# Designing a Minibinder Against Bacterial Initiation Factor IF-1

The target was translation initiation factor IF-1 from Verrucomicrobiota, a small protein that helps bacteria begin protein synthesis. The binder was an 82-residue minibinder built from helices. The structures were all computed, and every reported effect on binding likewise came from a computed score of the interface, not from an experiment.

Target sequence: MSRPGHIEEDGIVCEVRSECVCVVQLANGHKLWAGISRRDAGKQRLAVGDRVRVEISVYDVSRGRIVMPVRRETSDDI

Starting binder sequence: PSKEELAKRVVDIIVSSLRRSGEPVSEEQRKFLYEFLLEVIDNKDELERLLNKFQSMPEEKLARQAYYLLKIAEYVAKKRRQ

Folding the sequences together gives this model.
Amino acid sequence: MSRPGHIEEDGIVCEVRSECVCVVQLANGHKLWAGISRRDAGKQRLAVGDRVRVEISVYDVSRGRIVMPVRRETSDDI
Amino acid sequence: PSKEELAKRVVDIIVSSLRRSGEPVSEEQRKFLYEFLLEVIDNKDELERLLNKFQSMPEEKLARQAYYLLKIAEYVAKKRRQ
């Protein structure tokens, strides 16, 4: 459940900028910069095409935080 | 001021910034922004914090935030209709 002033949306990683920063595209086509902590980056690698869930603050909607960096082995939804 | 009034003030800042950037903002889009803010922010104190942040934000950054907020608000509104 998202915090007040935040929303959670599903998106697809469309570019990997670093181990901690990627660009995620939402279903409506909008792109935003999304980050993962250095600790979590060491535990899970992000790749182009990964389906992720991002938390977006209305205080800065050009950026988000990846909140469910889980394996998506079973997800073949298109 | 009420949370509704604070939300209206934030929307006014967003719409004014978009119009200064040359973006036409319809009455429907204004309504989407208002409804979005009240849905996502249910707390008067958080709305006041957002208002203060946008009032102090450099114009160039505010324009980018306003544009993205409008697009997110439209997405949320259209998703509900489907």
């Amino acid at each position: 459940m998202s915090r007040p002033g935040h929303i959670e949306e599903d998106g697809i990683v469309c570019e990997v900028r670093s181990e901690c920063v990627c660009v995620v595209q939402l279903a409506n086509g909008h792109k935003l910069w999304a980050g993962i902590s250095r600790r979590d980056a060491g535990k899970q690698r992000l790749a182009v095409g990964d389906r992720v869930r991002v938390e977006i603050s209305v205080y800065d909607v050009s950026r988000g935080r990846i909140v469910m960096p889980v394996r998506r082995e079973t997800s073949d939804d298109i | 001021p009420s949370k509704e009034e604070l939300a209206k003030r934030v929307v006014d800042i967003i719409v004014s910034s978009l119009r200064r950037s040359g973006e036409p903002v319809s009455e429907e889009q204004r309504k989407f922004l208002y409804e979005f803010l009240l849905e996502v922010i249910d707390n008067k104190d958080e709305l006041e914090r957002l208002l203060n942040k946008f009032q102090s934000m450099p114009e160039e950054k505010l324009a980018r935030q306003a544009y993205y907020l409008l697009k997110i608000a439209e997405y949320v509104a259209k998703k509900r209709r489907q």

## The site and the starting interface

The site on the target combined strand residues (H6, I7, E9, L26, G29, H30) with loop residues (P4, G5, A27, N28, and the run V58 to S62). It offered nonpolar surface at I7, V58 and V61, an aromatic ring at Y59, and acids at E9 and D60.

In the starting model, the binder's F36 and V40 on helix 2 covered target G5, H6, I7 and V58, with I41 in the next loop also against V58. Helix 3 placed E46, L50 and K53 around Y59. Helix 4 ran from Q65, at D60 and V61, past Y68, L69 and I72 to Y75 and K79, near E9.

## Helix 4 across the target's loops

The first variant carried one swap, Q65→L, which likely made the binder looser than the starting design. Q65 had hydrogen-bonded to target D60 and to the backbone of V61. The model did not place L65 with confidence, but leucine's nonpolar side chain cannot form such bonds, which probably accounts for the loss. The starting design remained the current lead.

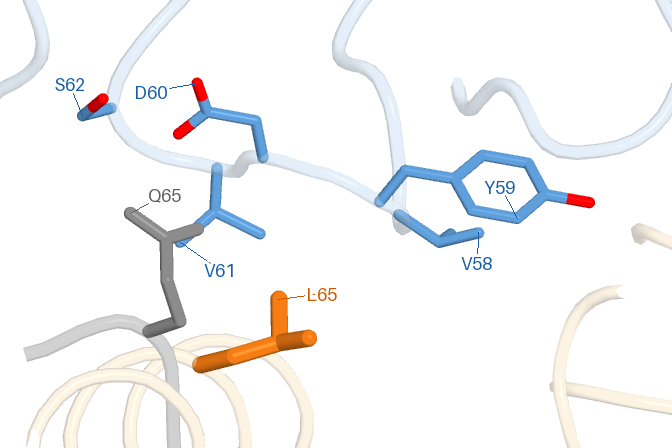
Q65→L near target residues D60 and V61, with the old side chain in gray, the new one in orange and the target in blue. In every panel, a dashed line is a polar contact in that particular model; the discussion ignores those that don't recur across predictions.

The next variant paired L69→V with Y75→R, and its predicted verdict was an impaired binder. L69 had sat against target V58 and V61, and Y75 against E9, A27 and N28. Arginine's positive charge might have been expected to suit E9, but neither new side chain was placed confidently, so the contacts do not explain the result or divide the blame. The lead was unchanged.

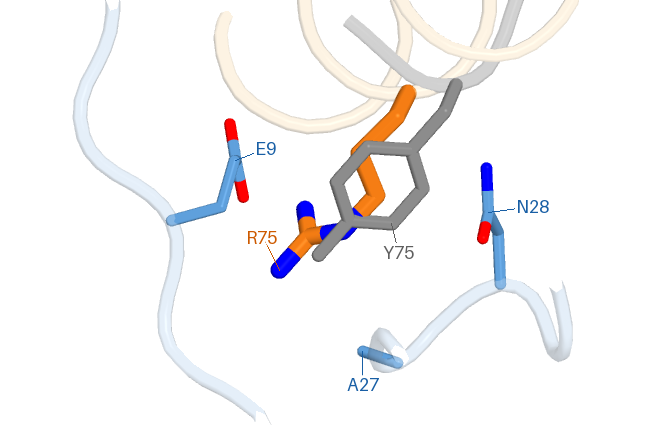
Y75→R beside target residues E9, A27 and N28.

L69→D and K71→Y were then tried together. By the model's reckoning, this variant was a weaker binder than the current lead. L69 had touched V58 and V61, while K71 had made only marginal contact with N28 and H30. Both replacements were poorly resolved. A charged aspartate is a poor match for two valines, which may have contributed, but the pair was never separated. Neither swap was kept.

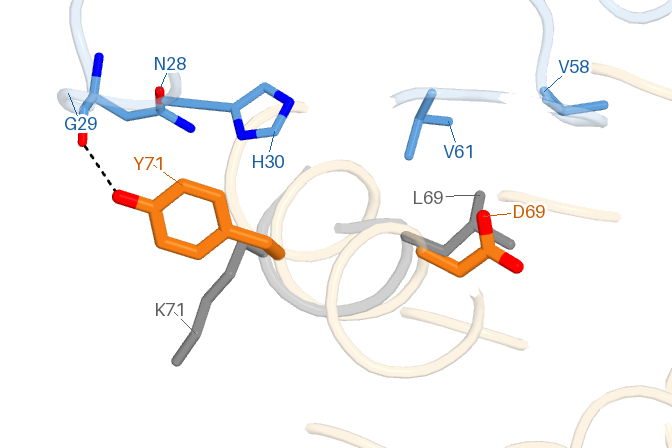
L69→D and K71→Y, with target residues V58, V61, N28 and H30.

## From the helix 2–3 loop to position 75

Three swaps came next: I41→L in the loop, F54→L on helix 3 and Y75→M on helix 4. Scored together, they gave a predicted gain. L41 kept the contact with target V58, and L54 gave up a slight one there. M75 still met E9 and N28, exchanging A27 for L26, while V40 lost its contact with H6. Methionine is nonpolar and flexible, which may have suited this patch, but the credit belongs to the set. All three swaps were carried into the new lead.

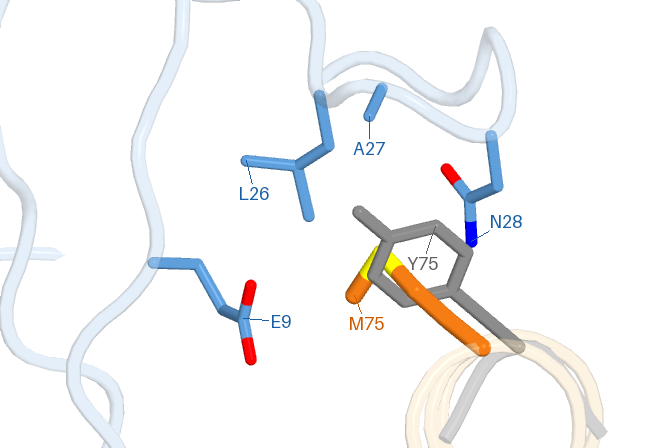
Y75→M among target residues E9, L26, A27 and N28.

## Helix 3 and its flanking loops

The variant with E46→K and L50→D was expected to weaken binding severely. E46 had hydrogen-bonded to target Y59 through its own backbone, and L50 had rested on the same tyrosine. The model gave no reliable position for either new side chain. Putting a charge where a nonpolar leucine had met an aromatic ring is a plausible cause, though E46→K may have shared in it. The lead stood.

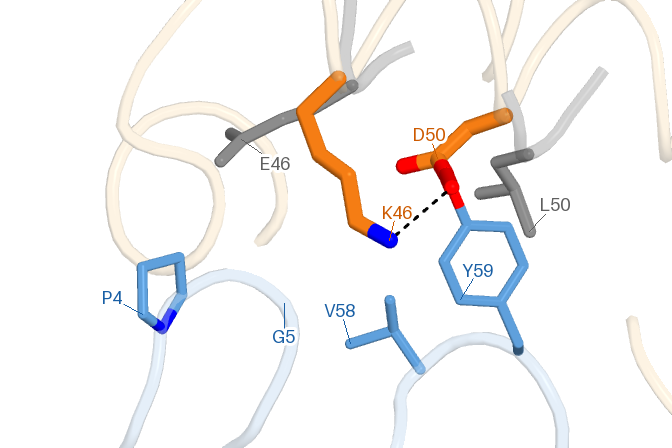
E46→K and L50→D around target residue Y59, with P4, G5 and V58 also drawn.

L41→D was combined with M57→I, in the loop after helix 3. In this model, the pair appeared to leave the binder worse at binding the target. L41 had lain against V58, whereas D41 met G5 instead. M57's slight contact with Y59 disappeared, as did K53's contact with that residue. Aspartate's charge fits poorly beside V58, a likely part of the loss. The lead kept L41 and M57.

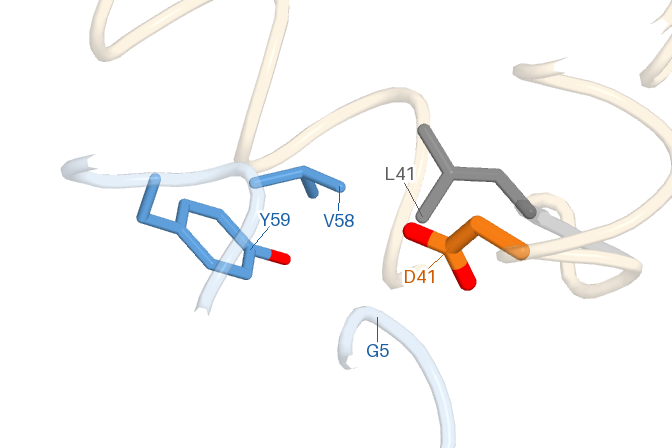
L41→D near target residues G5, V58 and Y59.

## The middle of helix 4

Y68→A, tested alone, likely made the binder much tighter than the current lead. Y68 had touched target H30, V61 and S62; A68 kept the first two and gave up S62. The contact list, which only shrank, does not explain so large a gain. Alanine is far smaller than tyrosine, so the space may simply have suited a compact residue better. A68 joined the lead.

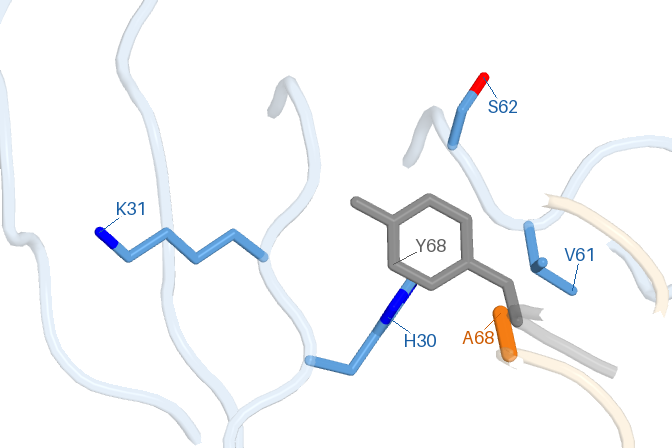
Y68→A beside target residues H30, K31, V61 and S62.

## Positions 46, 71 and 75

For the variant with E46→L and M75→W, the predicted verdict was an impaired binder. L46 preserved the backbone hydrogen bond to Y59, and W75 held on to E9 and N28 while adding A27. The contacts therefore give no reason for the loss. Tryptophan's bulk is one possibility, but the leucine was not ruled out. The lead retained E46 and M75.

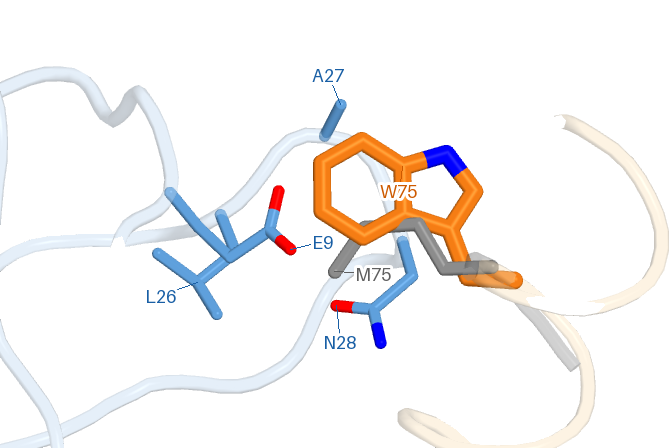
M75→W among target residues E9, L26, A27 and N28.

K71→R was a single swap and, by the model's reckoning, as good a binder as the current lead. The backbone of residue 71 kept its hydrogen bond to target N28, and the arginine side chain added one to N28's backbone. Lysine and arginine are both positively charged, which may be why the exchange mattered so little. K71 stayed in the lead.

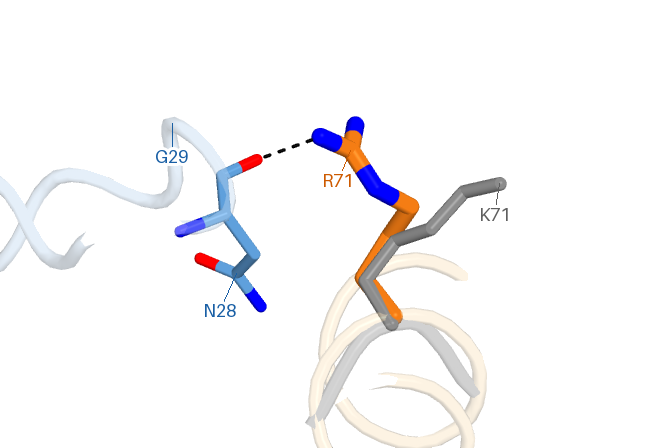
K71→R at target residues N28 and G29.

E46→T, also alone, scored as neutral in the predictions. The hydrogen bond from the binder's backbone to Y59 was present before and after. Since the side chain did not make that bond, its loss of charge and size probably had little to disturb. The lead kept its glutamate.

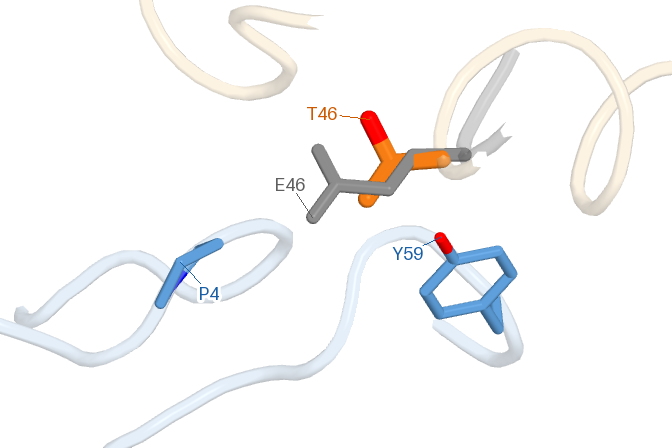
E46→T beside target residues P4 and Y59.

## Position 65, opposite D60

Q65→K was expected to weaken binding severely. The glutamine had reached both D60 and the backbone of V61; the lysine side chain bonded instead to the backbones of V58 and Y59. A68 also lost H30, while V40 regained H6 and E46 gained a hydrogen bond to Y59. A positive charge near acidic D60 sounds favorable, yet the losses at D60 and V61 probably outweighed the new contacts. Q65 remained.

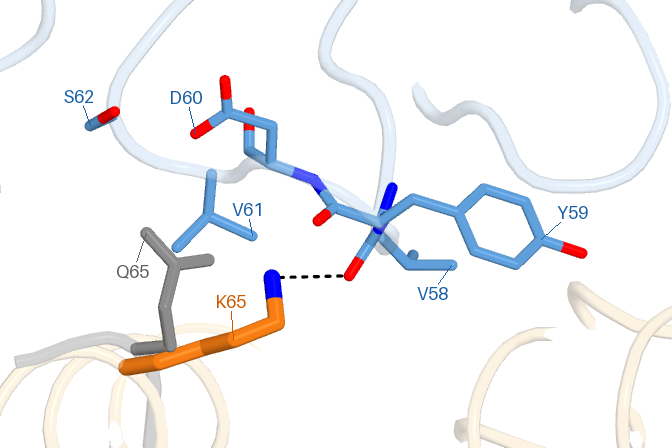
Q65→K facing target residues V58, Y59, D60 and V61.

The next variant joined Q65→R with F36→Q and E46→S. In this model, it appeared far worse at binding the target. R65 formed a salt bridge with D60 and bonded to the backbone of Y59, but no longer to that of V61. Q36 lost its predecessor's hold on I7 and V58, S46 kept the backbone bond to Y59, and A68 and L69 lost V61. New contacts from I72 to H30 and M75 to L26 did not compensate. Polar glutamine in place of aromatic phenylalanine may have contributed, but the swaps cannot be ranked. The lead was unchanged.

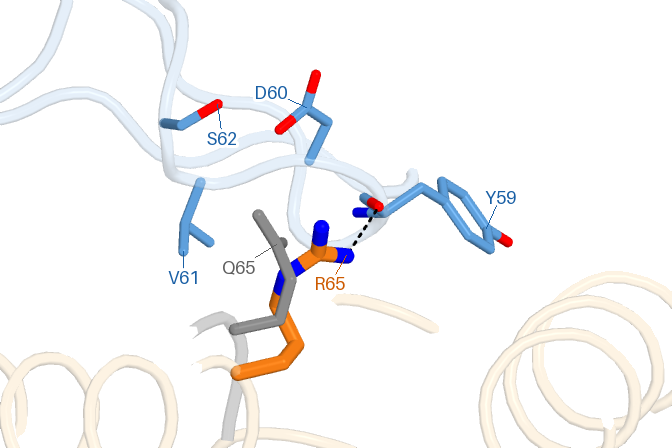
Q65→R near target residues Y59, D60, V61 and S62.

## The loop and helix 2

L41→A, made alone, likely gave a looser binder than the current lead. L41 had covered target G5, V58 and Y59, and A41 held none of them reliably. Elsewhere, A68 lost H30 and L69 lost V58. Alanine is probably too small to fill leucine's place here. L41 was kept.

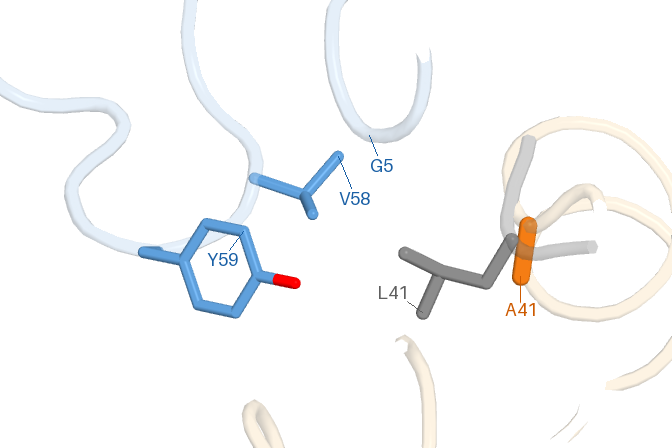
L41→A by target residues G5, V58 and Y59.

The variant with F36→I, V40→I and L50→T drew a predicted verdict of a severely impaired binder. I36 lost contact with I7 and V58. I40 kept its backbone hydrogen bond to G5 and its contacts with I7 and V58, adding H6, while T50 still met Y59. M75 gained L26 and A27, and A68 lost H30. The clearest loss was at position 36, where isoleucine lacks phenylalanine's aromatic ring, but the swaps were not tested apart. None was adopted.

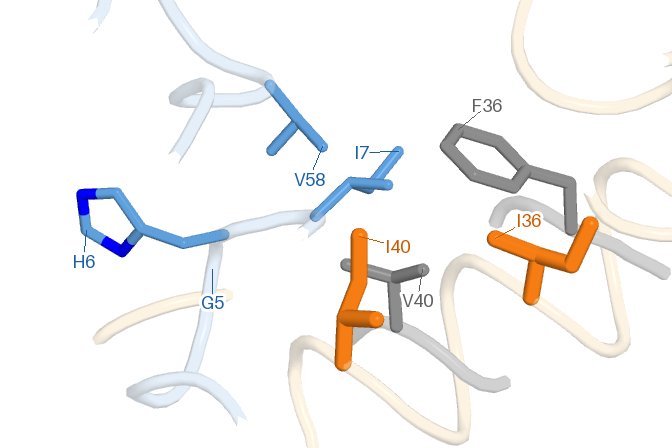
F36→I and V40→I at target residues G5, H6, I7 and V58.

L41→T, L50→F and M75→I were then combined. By the model's reckoning, this was a far weaker binder than the current lead. T41 kept only Y59, losing G5 and V58; F50 still touched Y59; and I75 kept N28 but lost E9. The backbone bond from E46 to Y59 also vanished, along with V40's contact with G5 and R49's with Y59. Threonine is smaller and more polar than leucine, a possible factor among several. The lead stayed as it was.

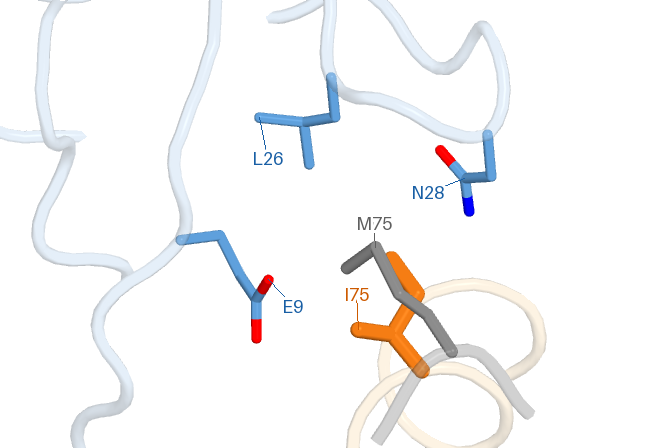
M75→I near target residues E9, L26 and N28.

## The E9 end of helix 4

V76→I and K79→R were scored together, with a predicted gain. R79 formed a salt bridge with target E9, as K79 had, and residue 76 made only slight contact with E9 in both models. The positive charge opposite the acid was preserved, but the contacts do not show where the improvement arose. Both swaps entered the lead.

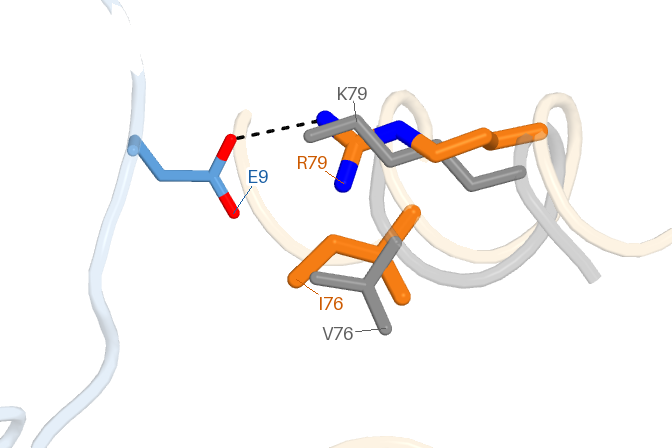
V76→I and K79→R at target residue E9.

## Position 46 beside Y59

E46→D, on its own, was expected to leave binding as it was. D46 kept the backbone hydrogen bond to Y59, and its side chain is also acidic, so little of substance had changed. The glutamate was retained.

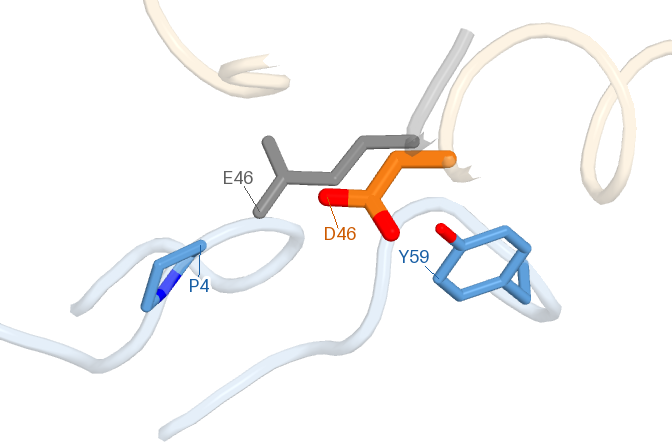
E46→D beside target residues P4 and Y59.

## The complete interface

The overall best design was therefore the lead carrying I41→L, F54→L, Y75→M, Y68→A, V76→I and K79→R. It was predicted to bind far better than the starting design, and its modelled interface was confident.

Final binder sequence: PSKEELAKRVVDIIVSSLRRSGEPVSEEQRKFLYEFLLEVLDNKDELERLLNKLQSMPEEKLARQAYALLKIAEMIAKRRRQ

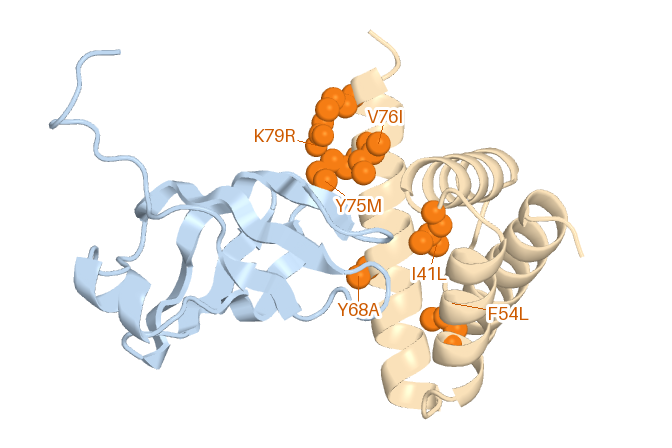
The whole final complex, with the target in pale blue, the binder in pale orange and the side chains that differ from the start as orange spheres.

## What this target wants from a binder

The predictions favored a nonpolar core against target I7, V58, Y59 and V61, supplied by binder residues F36, V40, L41, L50, L69 and I72. Position 41 gave the clearest lesson: alanine alone weakened predicted binding, and aspartate and threonine appeared only in losing combinations. An aromatic residue at 36 and leucines at 50 and 69 are sensible to keep, though every alternative there was tested alongside other swaps.

Position 65 favored glutamine, which bonded to both D60 and the backbone of V61. Leucine and lysine each failed alone in the model, and arginine failed in company despite its salt bridge with D60. Charge complementarity by itself was not enough.

Position 68 favored a small residue, the one large gain traced to a single swap. Near E9 and N28, methionine at 75 belonged to an improved set, while arginine, tryptophan and isoleucine appeared only in losing ones. A positive charge at 79 suited E9, with arginine part of a gain.

Some positions were forgiving. Lysine and arginine were equivalent at 71, and glutamate, threonine and aspartate at 46, where the binder's backbone made the bond to Y59. The predictions advise against putting charge into the nonpolar core, shrinking L41, or giving up Q65's paired hydrogen bonds for a single attractive charge.